# Fitting a minibinder to the terminase small subunit

A tyrosine sits midway along a helix of the terminase small subunit, offering a binder both an aromatic ring to lean on and a hydroxyl to hydrogen-bond with. Hydrophobic side chains run along the helix on either side of it, with acidic residues toward the ends.

Target sequence: MPVSSKPRKKSVGNPKAQETTAIRWDELREPIENCELLLGTLGAAIYQATQPCRLRLTQNKRDEFVALSTSTNKDLTELQTELTTIKNSITPMYGKEVDEQSILLQYNYGMSLMNILERASDILRPDVARLSQLRVEGMENQIRFANSVKSQGATEA

Starting minibinder, 63 residues: MSLKELKKKLKKQFVKIVKMFKKNPGKFTKEEKEQLEEIIKYYEKDNPEFVKKVLNGDYKEEE

Modelled complex:
Amino acid sequence: MPVSSKPRKKSVGNPKAQETTAIRWDELREPIENCELLLGTLGAAIYQATQPCRLRLTQNKRDEFVALSTSTNKDLTELQTELTTIKNSITPMYGKEVDEQSILLQYNYGMSLMNILERASDILRPDVARLSQLRVEGMENQIRFANSVKSQGATEA
Amino acid sequence: MSLKELKKKLKKQFVKIVKMFKKNPGKFTKEEKEQLEEIIKYYEKDNPEFVKKVLNGDYKEEE
Repeated sequence: MPVSSKPRKKSVGNPKAQETTAIRWDELREPIENCELLLGTLGAAIYQATQPCRLRLTQNKRDEFVALSTSTNKDLTELQTELTTIKNSITPMYGKEVDEQSILLQYNYGMSLMNILERASDILRPDVARLSQLRVEGMENQIRFANSVKSQGATEA
Repeated sequence: MSLKELKKKLKKQFVKIVKMFKKNPGKFTKEEKEQLEEIIKYYEKDNPEFVKKVLNGDYKEEE
């Protein structure tokens, strides 16, 4: 059989392959890309929130900031590692139909991606938002403190 | 694909897998049957009536 008879082109536009019963590995591409986008966005936010800076916070809020810095980095790394493992397993399968023996395997990959999305959106994202809030508060407090010192030094000689 | 859309797609696939199992249980290995049992437990946690209908063959996924 000639390479030109390979069903790659036919399975893309193949009327039989487009029947509602055919499942393709490519169906997991969009979930993977959504995970990548969300984790990338959260990673950028964590990076910005944790850059070196003078922050003026109460002790309790400083403790919270440090704890969130640690936990969000740890959680992000775990989710990115899980996603990379799944992506590396699935990417070679793009362009292929899922045979009957692999339907549960494909389903379980989908469930794993769902779990990653849930943990990212329901757990990590709120924690990153709080981390960012604490950074902004600490920076604003530091600016107010610095301005107060200047006003004291400039007021009434 | 939103998380909501992915969840909906996975629920439809679950229904399809259960139908395949009921039609021909012999095609499923021991490990696959155990995996399916874990998936059933996952859905039973929050959606026991959904699982009951799917297992009984009474579930009708939209028209």

The starting binder laid its first helix across that tyrosine, target Y107, while a loop and a second helix reached target E100, L104 and Y107. Every structure and outcome here came from computation, with nothing measured at the bench. Each mutant was built on the best design so far, the incumbent, and compared with it. Mutations always refer to the binder.

## 1. L3→D

L3→D was predicted to be strongly deleterious. Near the start of the first helix, leucine had rested against target L117 and E118, whereas aspartate only grazed target M114 and L117. The mutation probably both gave up hydrophobic packing and brought a negative charge to an acidic patch.

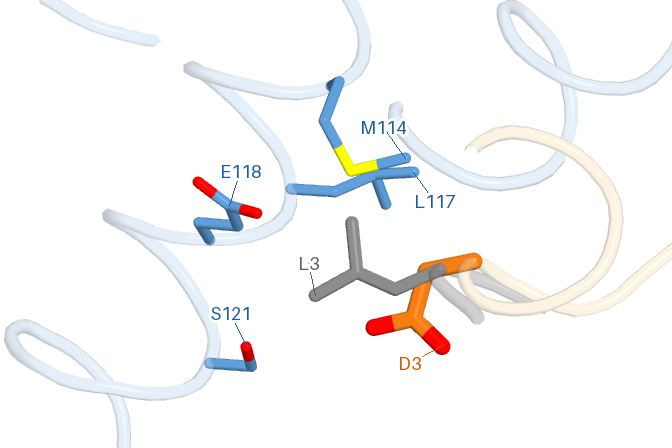
L3→D beside target M114, L117 and E118, with the old side chain in gray, the new one in orange and target residues in blue. In every panel, a dashed line is a polar contact in that particular model; the text follows the consensus of the predictions, so the two can differ.

## 2. M1→R/K12→R

M1→R/K12→R outperformed the start in silico and became the incumbent. The terminal residue lost its backbone hydrogen bonds to target E30 and N34 and ended up near the like-charged target R125. Position 12 made no lasting contact before or after. Those changes hardly explain a gain, although new packing appeared elsewhere, including binder L6 against target L113.

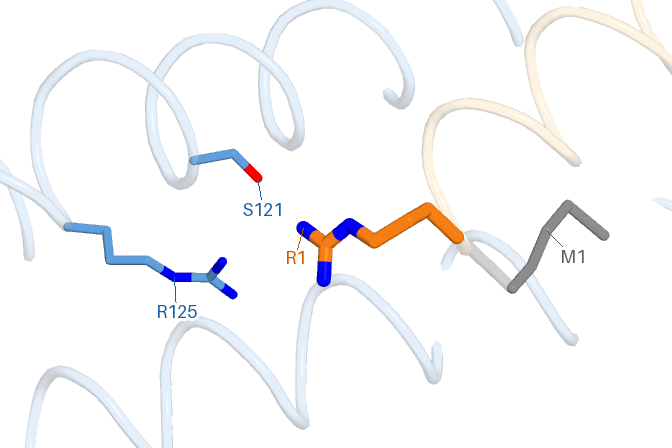
M1→R near target S121 and R125, with the old binder overlaid on the new pose.

## 3. I17→T/K27→T/I39→T

I17→T/K27→T/I39→T was far inferior by the score. The isoleucines, one on each helix, had between them covered target I103, L104 and Y107, and the loop lysine had paired with target E100. The mutant could not be placed reliably on the target, so its contacts are unknown and no single mutation can be blamed.

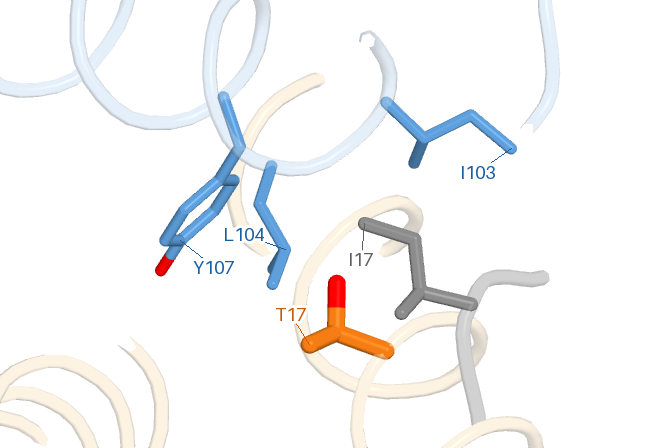
I17→T with target I103, L104 and Y107.

## 4. R1→I

The R1→I mutant was predicted to bind more weakly. Isoleucine removed the positive charge near target R125 but found no partner of its own, and binder K27 stopped packing against target E100. The local contacts leave arginine's advantage unexplained.

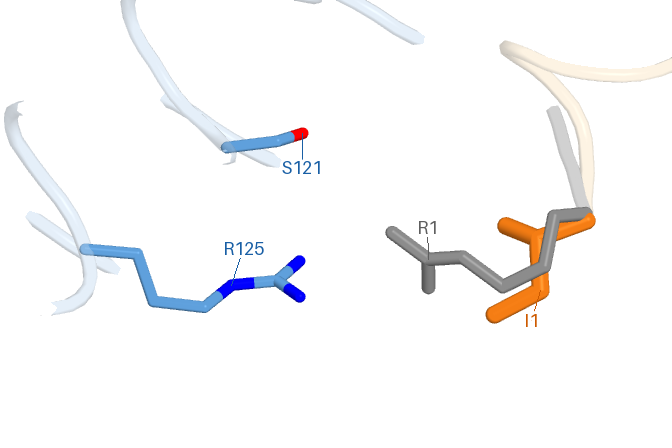
R1→I near target S121 and R125.

## 5. L10→Y/M20→E

L10→Y/M20→E underperformed badly in silico. In the middle of the first helix, leucine had nestled among target Y107, G110, M111 and M114, and tyrosine lost the M111 contact. Farther along, glutamate gave up methionine's hold on target I103. Either a poorly fitting ring or the loss of hydrophobic cover could account for the drop.

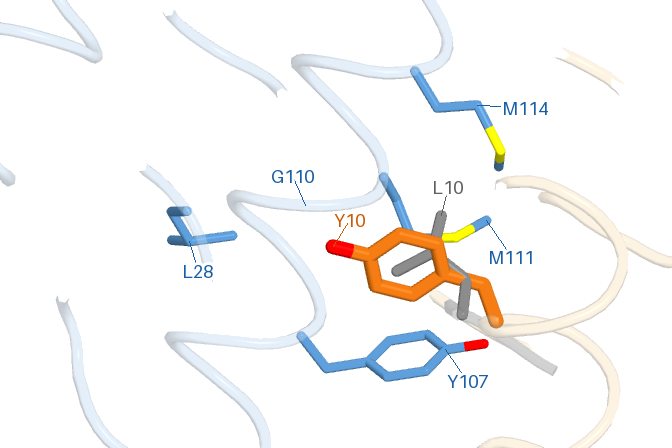
L10→Y among target Y107, G110, M111 and M114.

## 6. K9→F/M20→I

K9→F/M20→I was predicted to be neutral and was not kept. Phenylalanine traded a hydrogen bond to the backbone of target E27 for packing against target E27 and L28, while isoleucine preserved contact with target I103. The binder shifted, and its gains and losses may have cancelled.

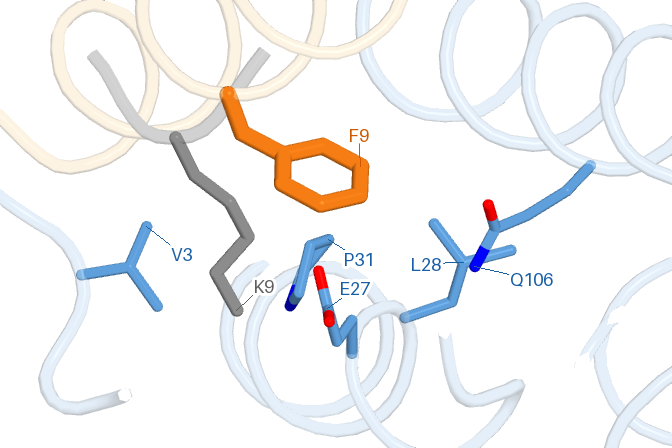
K9→F beside target E27, L28 and P31.

## 7. S2→P/L10→F/Y43→R

S2→P/L10→F/Y43→R was computed to be highly unfavorable. Proline still touched target N34, and arginine in the second helix still hydrogen-bonded to target Y107. Phenylalanine, like tyrosine before it, lost target M111. That repetition suggests flat rings fit position 10 less well than branched leucine, though neither ring was tested alone.

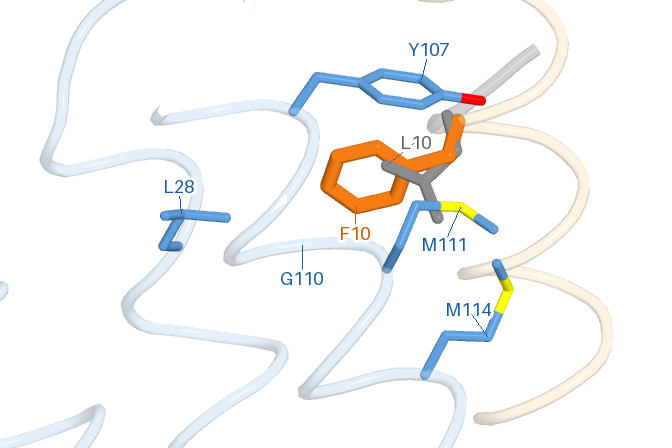
L10→F among target L28, Y107, G110, M111 and M114.

## 8. I17→A

I17→A was predicted to be beneficial and was carried forward. Isoleucine had reached target I103, L104 and Y107, while alanine touched only I103. Elsewhere, binder Q13 gained a hydrogen bond to target Q106 and binder K9 met target P31, although some other polar contacts disappeared. A small, helix-friendly residue may have let the first helix settle more comfortably.

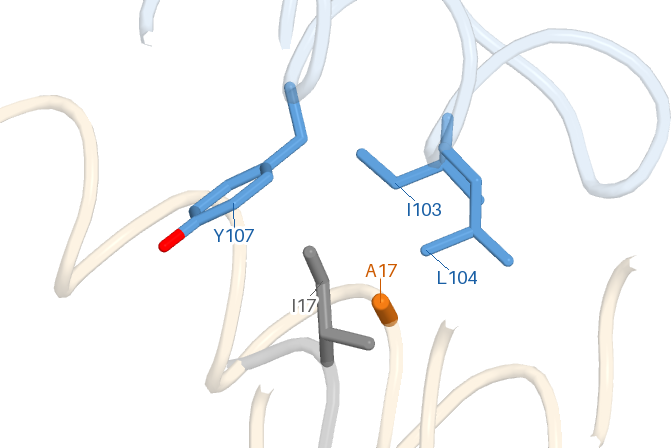
I17→A with target I103, L104 and Y107.

## 9. L3→K/Q13→L/K16→R

The L3→K/Q13→L/K16→R mutant was predicted to bind more tightly and took over as incumbent. Lysine kept packing against target M114 and L117 while adding a salt bridge to target D122. Leucine surrendered the hydrogen bond to target Q106 but added target I103 to its largely hydrophobic surroundings. Arginine retained the old lysine's contacts, including a hydrogen bond to the backbone of target T21. Any of the three may have contributed.

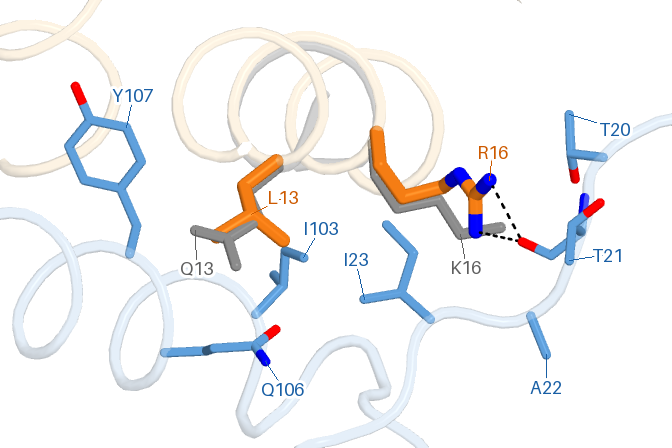
Q13→L/K16→R with target T21, I23, I103, Q106 and Y107.

## 10. K3→T/L10→S

By the score, K3→T/L10→S was greatly inferior. Threonine lost the salt bridge to target D122 and merely brushed target M114 and L117. Serine kept target Y107 but let go of target G110, M111 and M114. Both side chains were probably too short and polar to cover this hydrophobic stretch.

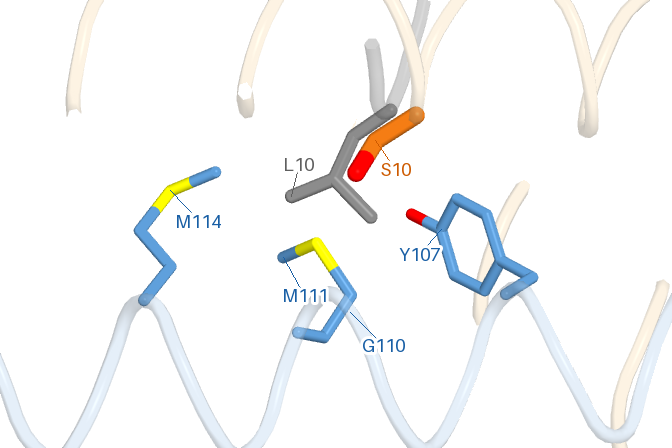
L10→S among target Y107, G110, M111 and M114.

## 11. M20→F

Computation rated M20→F strongly unfavorable. Methionine had lain along target D99, E100 and I103, but phenylalanine reached only E100. The binder moved, and its K9 and R12 lost their salt bridges to target E27. A rigid ring apparently could not use the space that had accommodated methionine and, earlier, isoleucine.

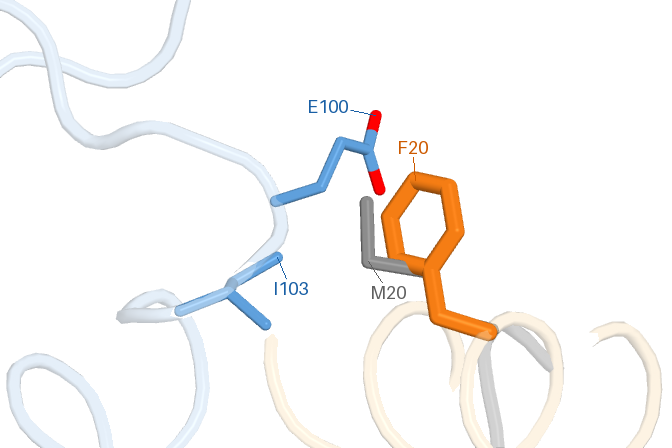
M20→F near target E100 and I103, with the old binder overlaid on the new pose.

## 12. R12→M

R12→M underperformed in silico. Although it had no stable partner when introduced, the arginine by now lay against target I23 and formed a salt bridge with target E27. Methionine did neither, which suggests that a long, positive side chain was useful here.

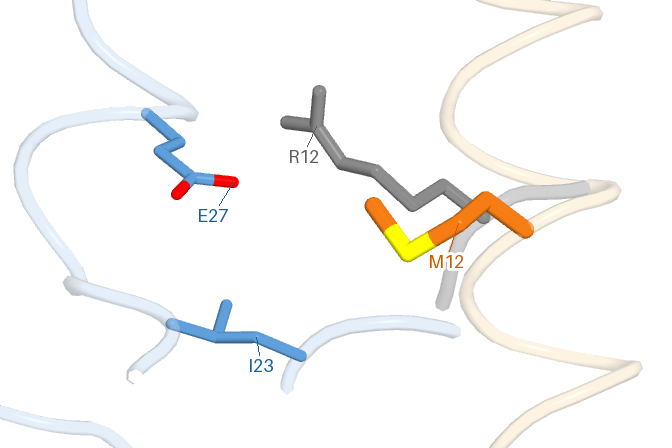
R12→M beside target I23 and E27.

## 13. L6→P/K7→R

Much weaker binding was predicted for L6→P/K7→R. Arginine gained a salt bridge to target E118, but proline lost leucine's contacts with target P31 and L113. Proline also lacks the backbone amide hydrogen that a helix relies on, so distortion may explain why binder S2 and K3 lost contacts too.

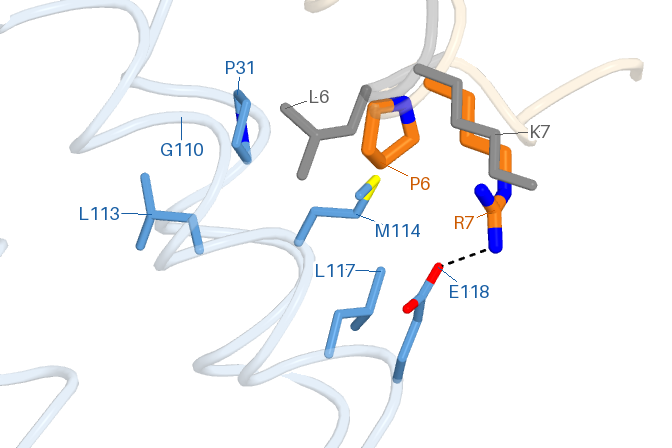
L6→P/K7→R with target P31, L113, M114 and E118.

## 14. K3→I/N24→D

K3→I/N24→D scored about level with the incumbent, which stayed. Isoleucine lost the salt bridge to target D122 and settled against target L117 and E118. In the loop, asparagine had only skimmed target E100, and aspartate made no lasting contact. The salt bridge thus looked dispensable when hydrophobic packing took its place.

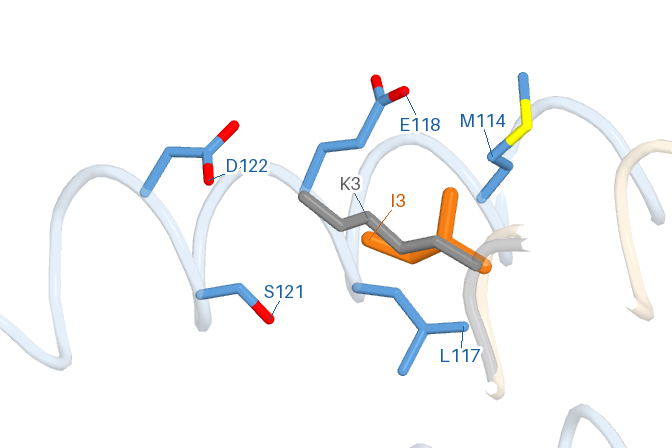
K3→I beside target M114, L117, E118 and D122.

## 15. K3→R/L6→Y/R12→W

K3→R/L6→Y/R12→W was predicted to be severely deleterious. Arginine kept the bridge to target D122 and added a hydrogen bond to target S121. Tyrosine, however, exchanged target L113 for target L28 and G110, and tryptophan forfeited the bridge to target E27. That last loss echoed R12→M, and extra bulk at position 6 may have compounded it.

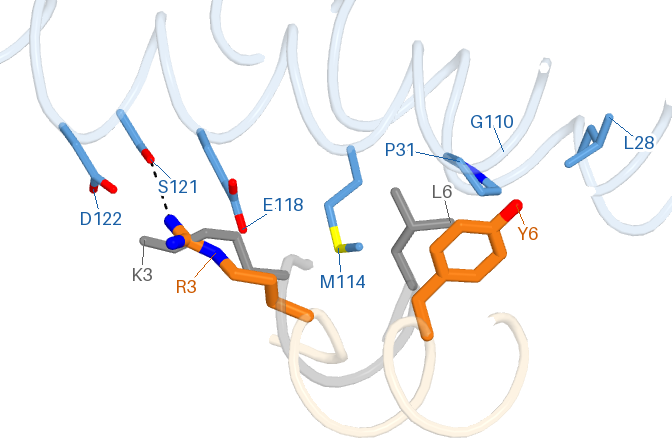
K3→R/L6→Y with target L28, P31, M114, S121 and D122.

## 16. S2→L/Q35→N

S2→L/Q35→N made no appreciable difference in silico and was set aside. Leucine still lay against target N34 and L117, without serine's hydrogen bond. In the second helix, the shorter asparagine lost target L104 but preserved the hydrogen bond to target N108.

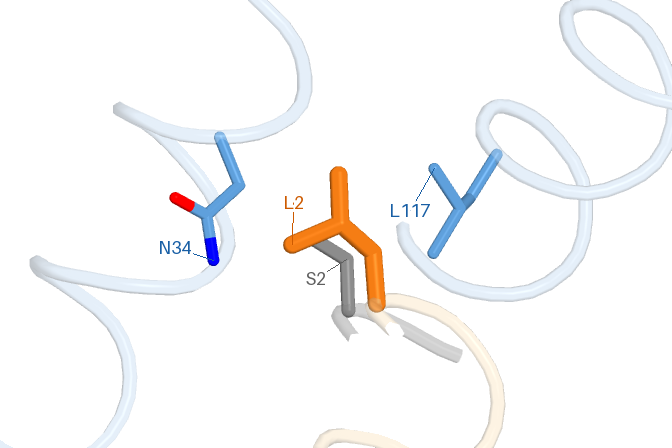
S2→L beside target N34 and L117.

## 17. F14→Y/Q35→L

F14→Y/Q35→L was computed to be very unfavorable. Either ring at position 14 made only glancing contact with target Y107. Leucine touched target L104 and N108 but could not hydrogen-bond to the latter. Together with the tolerated asparagine, this points to a role for an amide at position 35, although the new tyrosine may share the blame.

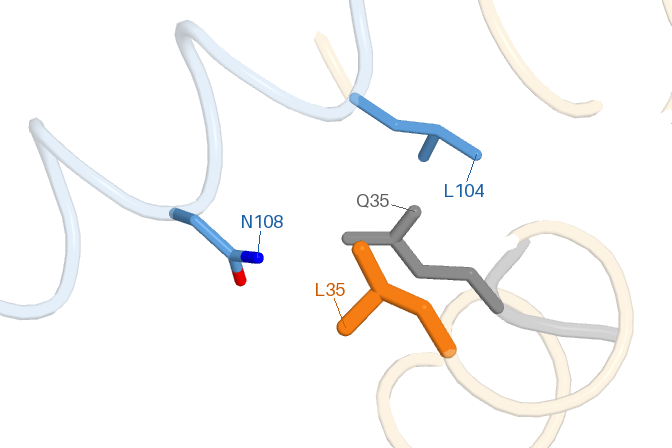
Q35→L beside target L104 and N108.

## The final design and what the target wants

The best design was mutant 9, which carried M1→R/L3→K/K12→R/Q13→L/K16→R/I17→A. It far outperformed the start in silico, and its interface was predicted with confidence.

Final sequence: RSKKELKKKLKRLFVRAVKMFKKNPGKFTKEEKEQLEEIIKYYEKDNPEFVKKVLNGDYKEEE

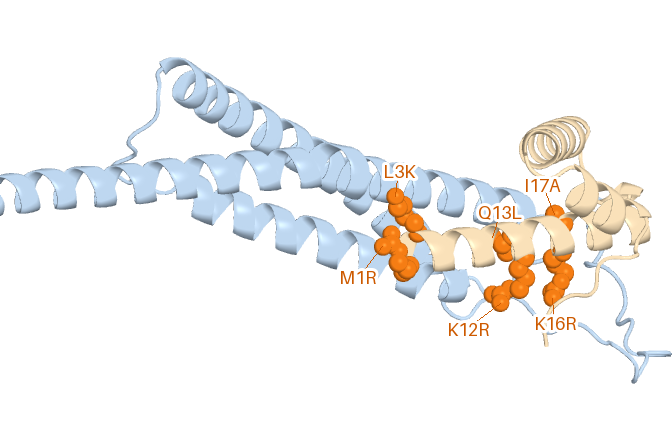
The final complex, with the target in pale blue, the binder in pale orange and side chains that differ from the start as orange spheres.

The predictions favor an aliphatic stripe along the binder's first helix. Binder L6, L10 and L13 cover the target helix from I103 to M114, followed by a small residue at position 17 and a flexible hydrophobic one at 20. From the second helix, binder I39 and Y43 meet target Y107, and an amide at 35 appears to suit target N108.

Around this core, the models favor long, positive side chains, with binder K9 and R12 facing target E27 and binder R16 reaching the backbone of target T21. Position 3 accepts lysine or an aliphatic residue. The clearest things to avoid are aspartate at 3, phenylalanine at 20 and loss of the charge at 12. Combined mutants also warn, less conclusively, against rings at 6 or 10, proline at 6, and short polar residues in place of the hydrophobic core.